Researcher: The binder covers a stretch of strands, with neighbouring loops and helices, on the clostridial ribosomal silencing factor RsfS.

The target is: MESNQNLAEEIGRLIDSKKGDDIVILDLRGISSVADYFVIASGNSDRQVVAIADHVEDELAKHGIYSKYKDGMKTGRWVVIDYHDILVHIFHKEERDYYNLERLWNDAKKIVLTVDSKGSIHYN

The starting nanobody is: QVQLQESGGGLVQAGGSLRLSCAASGNTSGVLITGWYRQAPGKEREFVASINFVGITDYADSVKGRFTISRDNAKNTVYLQMNSLKPEDTAVYYCAVGFGGLSRSEYGYRYWGQGTQVTVSS

Backbone model:
Amino acid sequence: MESNQNLAEEIGRLIDSKKGDDIVILDLRGISSVADYFVIASGNSDRQVVAIADHVEDELAKHGIYSKYKDGMKTGRWVVIDYHDILVHIFHKEERDYYNLERLWNDAKKIVLTVDSKGSIHYN
Amino acid sequence: QVQLQESGGGLVQAGGSLRLSCAASGNTSGVLITGWYRQAPGKEREFVASINFVGITDYADSVKGRFTISRDNAKNTVYLQMNSLKPEDTAVYYCAVGFGGLSRSEYGYRYWGQGTQVTVSS
Repeated sequence: MESNQNLAEEIGRLIDSKKGDDIVILDLRGISSVADYFVIASGNSDRQVVAIADHVEDELAKHGIYSKYKDGMKTGRWVVIDYHDILVHIFHKEERDYYNLERLWNDAKKIVLTVDSKGSIHYN
Repeated sequence: QVQLQESGGGLVQAGGSLRLSCAASGNTSGVLITGWYRQAPGKEREFVASINFVGITDYADSVKGRFTISRDNAKNTVYLQMNSLKPEDTAVYYCAVGFGGLSRSEYGYRYWGQGTQVTVSS
């Protein structure tokens, strides 16, 4: 299996390919015992949130990578996908602002995912 | 690692009240939800109540209006106030912490306490 950072970045690229917004990867190694990374993103509608989540799962399943647990697909307001050491959070944009999840770890290293025209990820 | 310790259980008469406490220790960073579950002998563990990190609560229909979940962040402690107790509330009560969502599924919780016995006599 590839490193968890590589997997978190691939998840970010999959979200971007479905036009997910404000994609942030939080590196929680050494900060939290719950996961190595959070991947956090937004969709503009509940339907887009569900579509992004389905896309991530479908593409990772093609490579034999399966989520342990998933929640929130019924409403499309806050979907959580548990890949063990990586937790994927896909919010409707309104819920993203309300929960403000990433502010819980102001000291965590943030990777603000910006995918250029060549598919390269840029770190913040 | 998160360690959870329940307390406040015991024997109480029907119609009475108890307050359970769930004290969390260790590294609680990344914990987004705390829930209470219960398991009576011979039955599956069932959802009771939850509170997430922004204060949104959820309750099983069987306890709504009688039980109240609350949190004291300064003490890293979550409480379950149980009023108007009935014999069918008799169970071992477990607290658990997880990583977000609003689902009642126990699979969304990663760390569990050892449980505290609540017995309601008629």

Modeller: The structures and changes in binding here are all computed, not measured. Numbering runs sequentially along each chain, without an antibody scheme. Every swap is in the binder and is judged against the template, the best design so far.

Researcher: Is the variant with L to Q at position 102, in CDR3, a poorer binder than the start?

Modeller: No, it is predicted to be better, and becomes the template. Both residues hydrogen-bond through their backbone to target D71, so the contacts don't explain the gain.

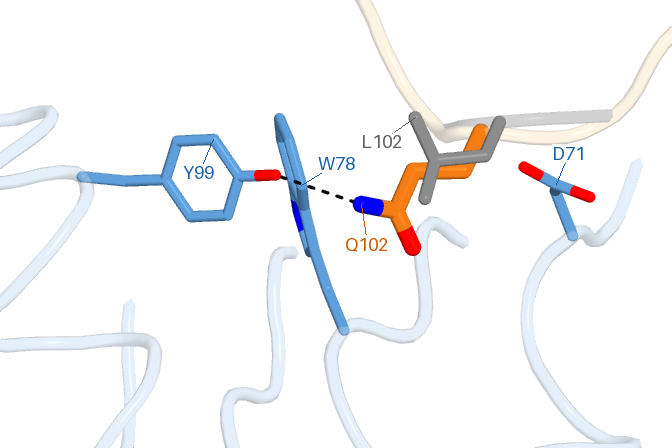
L to Q at position 102 beside target D71, W78 and Y99, with the old side chain gray, the new one orange and the target's residues blue. The close-ups each come from a single predicted structure, whose polar contacts are dashed; only those that persist from model to model count as bonds in the text.

Researcher: Describe how the variant with V to M at position 31, in CDR1, and N to W at 52, in CDR2, binds.

Modeller: Far more weakly than the template, by prediction, and with no reliable pose. Binder V31 only grazes target V34, and N52 grazes target Y99. The larger replacements may not fit, though either could be responsible.

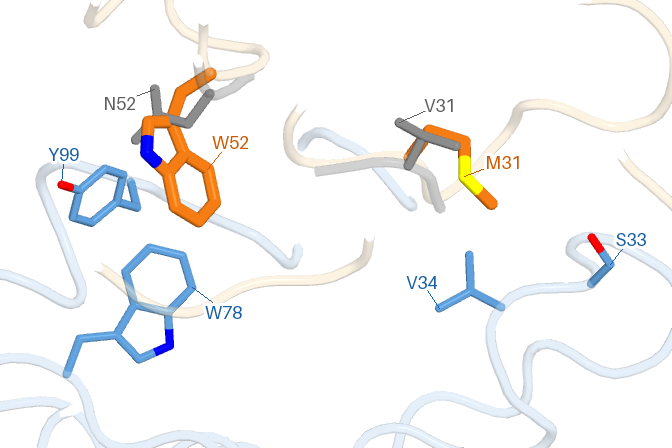
N to W at 52 and V to M at 31, with target S33, V34, W78 and Y99.

Researcher: F to D at position 99, in CDR3: good idea or bad?

Modeller: Bad; predicted binding drops sharply and the pose becomes uncertain. The phenylalanine lies against target V34, Y69, V80, D82 and L87. Aspartate would probably bury a charge in this largely hydrophobic patch, beside the like charge of D82.

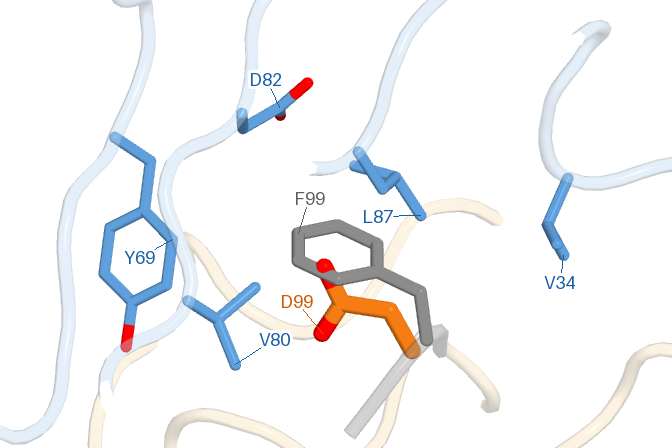
F to D at 99, laid onto the earlier pose, with target V34, Y69, V80, D82 and L87.

Researcher: Is a variant stronger with G to S at 30, F to V at 99, G to K at 101 and Y to I at 111?

Modeller: No, it is modelled as much weaker, with no dependable placement. In the template, CDR1's G30 brushes target S32, V34 and W105. In CDR3, F99 covers the hydrophobic patch, G101 brushes target D71, and Y111 hydrogen-bonds to the backbone of target S33. Replacing glycines may strain the loops, but no swap can be singled out.

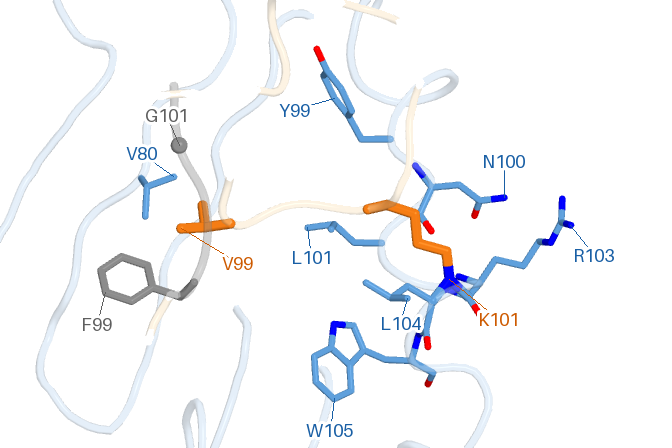
F to V at 99 and G to K at 101, with target V80, Y99, N100, L101, R103, L104 and W105.

Researcher: Would F to V at 53, V to R at 54 and I to V at 56, all in CDR2, be worth keeping together with F to V at 99?

Modeller: Yes, predicted binding improves, and all four enter the template. Binder V53 keeps only target L104, where phenylalanine also reached W78, Y99 and L101. R54 extends from target Y99 to Y98, V56 keeps only Y98, and V99 only L87. Binder N52 and G101 gain hydrogen bonds to target Y99 and D71 respectively, while L32 leaves target L101 and Y111 loses its bond to S33. Smaller side chains may let the loops settle, but the credit belongs to the group.

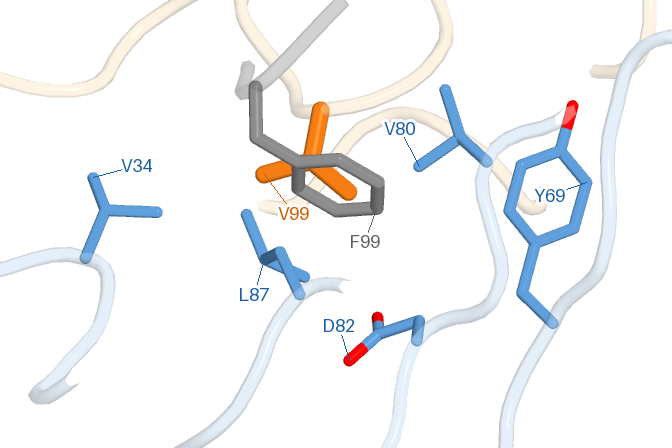
F to V at 99, with target V34, Y69, V80, D82 and L87.

Researcher: Does S to G at position 105, in CDR3, make a poorer binder?

Modeller: Yes, poorer in the prediction. Serine rests against target Y69, whereas glycine makes no lasting contact. Removing the side chain probably costs that packing and loosens the loop.

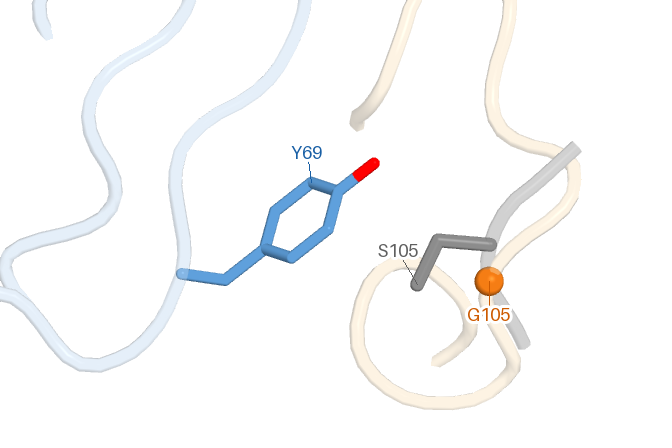
S to G at 105, with target Y69.

Researcher: How does the variant with G to N at 100 and Y to W at 107, both in CDR3, compare?

Modeller: It is expected to bind far more weakly, in a different pose. Binder G100 skims target Y69 and D71, but asparagine holds no steady contact. Y107 sits on target Y69, whereas tryptophan lands on W78, V80, L87 and H89. The larger ring may prefer that patch at the expense of the original fit.

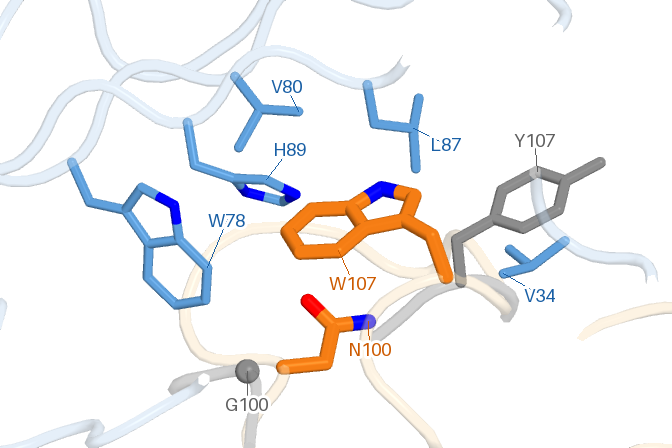
Y to W at 107 and G to N at 100, the old binder laid onto the new pose, with target V34, W78, V80, L87 and H89.

Researcher: V to F at 31, R to D at 54, V to A at 99 and Y to W at 107: good idea or bad?

Modeller: Bad; computed affinity falls steeply and the pose changes. Binder residue 31 moves from near target V34 to L104, residue 99 moves from L87 to Y99, and D54 hardly reaches Y98. W107 again leaves Y69 for the patch around target W78 and L87. That repetition casts suspicion on tryptophan without isolating it.

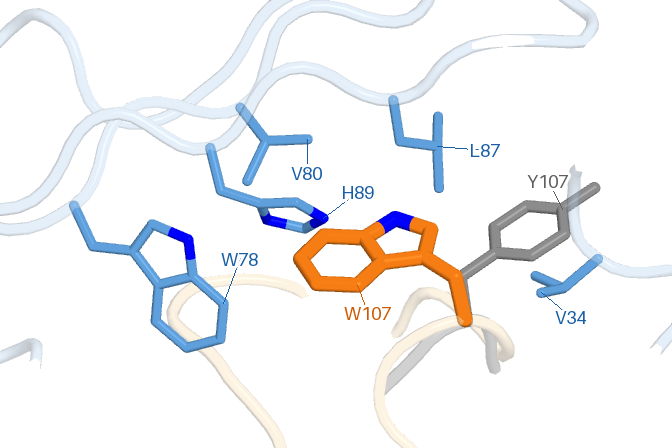
Y to W at 107, the old binder laid onto the new pose, with target V34, W78, V80, L87 and H89.

Researcher: Is the variant with Y to F at position 107 stronger?

Modeller: No, it is predicted to be about equivalent, so the template stays. Phenylalanine also rests on target Y69, and binder S29 picks up target I31. The tyrosine's hydroxyl seems dispensable.

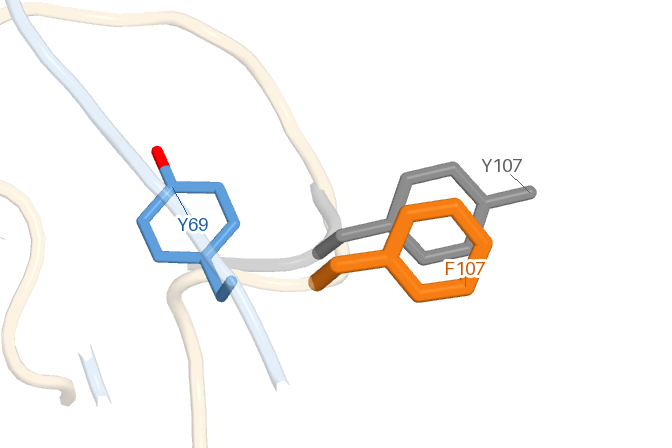
Y to F at 107, with target Y69.

Researcher: Would S to V at 29 and V to I at 31, both in CDR1, be worth adopting?

Modeller: Yes, modelled binding improves, and both join the template. V29 gives up serine's hydrogen bond to target W105 but packs against target I31, S32 and W105, keeping the backbone bond to S32. Binder I31 now reaches target V34 properly, and Y111 regains its bond to target S33. Modest added hydrophobic bulk appears to suit this edge.

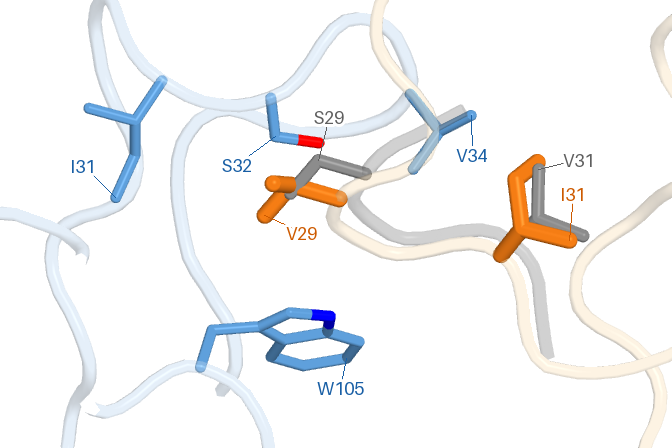
S to V at 29 and V to I at 31, with target I31, S32, V34 and W105.

Researcher: Is the variant with R to P at 54 and S to A at 103, in CDR3, poorer?

Modeller: Yes, much poorer by prediction. In this template R54 hydrogen-bonds to target Y98 through both backbone and side chain; proline only packs against W78 and Y99. A103 keeps the backbone bond to target D71 but lacks serine's hydroxyl to bond with Y69. Binder N52 also loses its bond to target Y99. These polar losses plausibly add up.

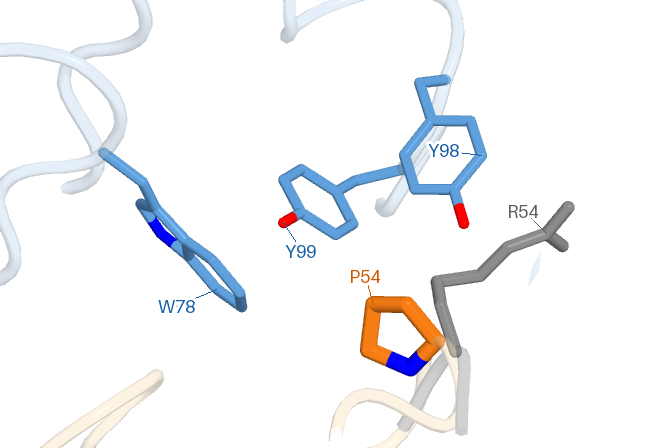
R to P at 54, with target W78, Y98 and Y99.

Researcher: Describe binding with V to P at position 99.

Modeller: It is predicted to be far weaker, with no trustworthy pose. Valine now nestles against target V34 and L87. Proline is also nonpolar, so its constrained backbone and missing amide hydrogen are likelier problems.

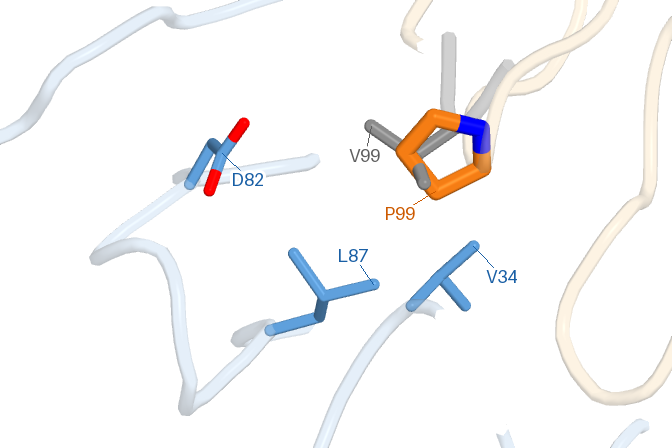
V to P at 99, laid onto the earlier pose, with target V34, D82 and L87.

Researcher: In CDR3, Q to P at 102, S to T at 105, G to R at 108 and R to S at 110: good idea or bad?

Modeller: Bad; expected binding drops heavily and the pose shifts. Q102 by now bonds to target D71 and the backbone of W78, while proline merely leans on D71 and G72. T105 and R108 only graze target Y69. S110 loses arginine's salt bridge to target D82 and its bonds to the V34 and H84 backbones. Binder I31 and S103 also lose their packing on V34 and bond to Y69, respectively. Several anchors go together, so blame can't be assigned.

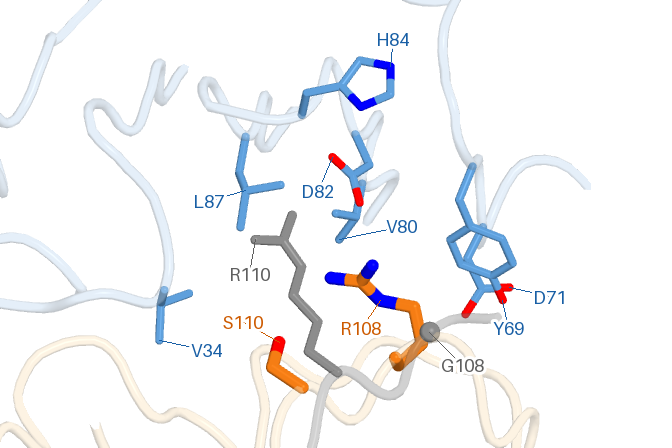
R to S at 110 and G to R at 108, with target V34, Y69, D71, V80, D82, H84 and L87.

Researcher: Is a variant stronger with Q to L at 102, S to G at 105, Y to I at 107 and G to P at 108?

Modeller: No, far weaker as modelled. L102 loses glutamine's hydrogen bonds and G105 leaves target Y69, though I107 and P108 both pack there. Binder I31 and S103 suffer the same losses as before. The result fits the earlier single swaps, which favor glutamine at 102 and serine at 105.

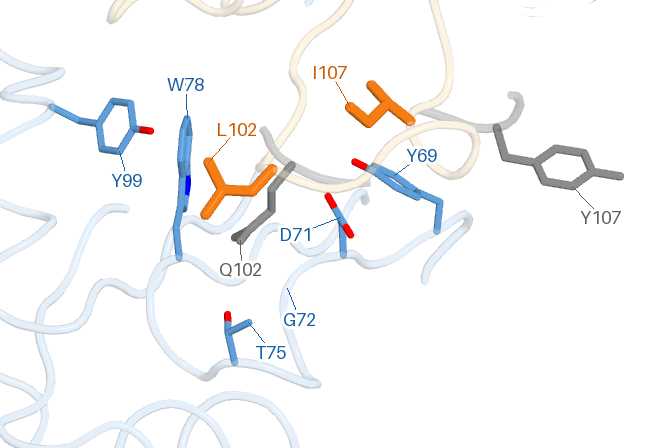
Q to L at 102 and Y to I at 107, with target Y69, D71, G72, T75, W78 and Y99.

Researcher: Would N to P at 27 and I to D at 31, in CDR1, be worth keeping?

Modeller: No, predicted binding declines and the pose differs. Binder N27 hydrogen-bonds to target I31 and S33, and binder I31 packs against V34; neither replacement keeps a stable contact. Proline probably cannot supply those bonds, and aspartate is a poor partner for valine.

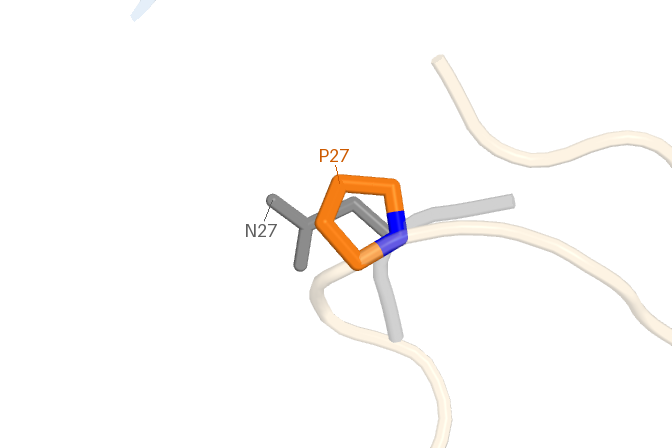
N to P at 27, the old binder laid onto the new pose, with no target residue close enough to draw.

Researcher: Is the variant with G to L at 101 and R to L at 110 poorer?

Modeller: Yes, it is computed to be poorer. L101 keeps the backbone bond to target D71 and adds packing on D71, W78 and V80. L110 only packs against target V34, giving up arginine's salt bridge and hydrogen bonds. Binder Q1 and Y111 gain contacts with target S33, while binder I31 leaves V34. The added packing apparently fails to repay the losses.

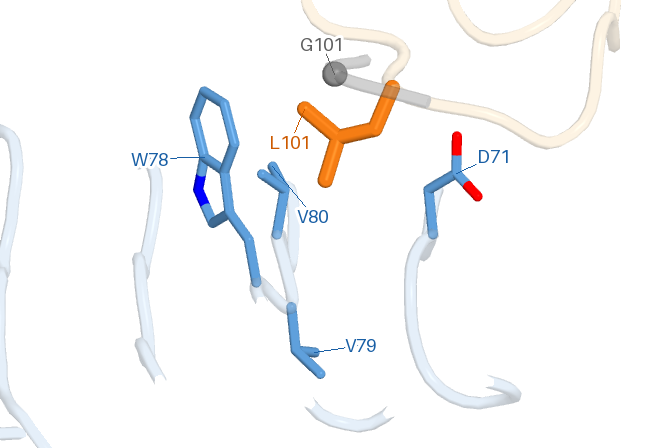
G to L at 101, with target D71, W78, V79 and V80.

Researcher: Which design is best overall?

Modeller: The template carrying V29, I31, V53, R54, V56, V99 and Q102. It is predicted to bind far better than the start, with a confidently modelled interface.

Its sequence is: QVQLQESGGGLVQAGGSLRLSCAASGNTVGILITGWYRQAPGKEREFVASINVRGVTDYADSVKGRFTISRDNAKNTVYLQMNSLKPEDTAVYYCAVGVGGQSRSEYGYRYWGQGTQVTVSS

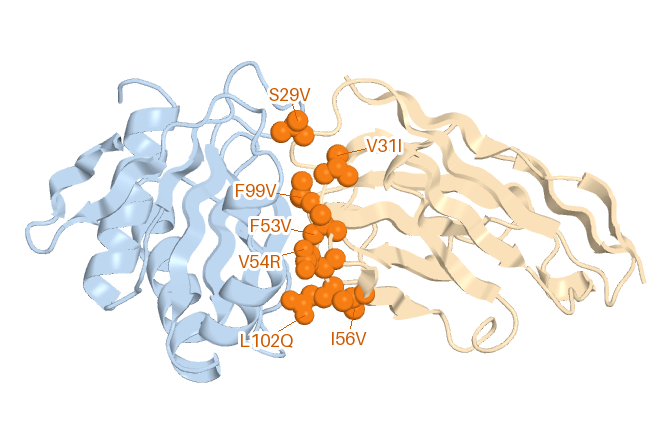
The final complex, target pale blue and binder pale orange, with side chains that differ from the start as orange spheres.

Researcher: What does this target want from a binder?

Modeller: The predictions favor moderate hydrophobic side chains at binder 29, 31, 53 and 99, facing target W105, V34, L104 and L87. They favor hydrogen bonds from N27 to the loop around target S33, from N52 and R54 to target Y99 and Y98, and from G101, Q102 and S103 to target D71. Target Y69 suits serines at 103 and 105 and tyrosine or phenylalanine at 107, while R110 pairs with target D82.

They argue against aspartate or proline at 99 and glycine at 105. Less certainly, since these swaps come in groups, they disfavor tryptophan at 107, prolines at hydrogen-bonding positions and losing arginine at 110.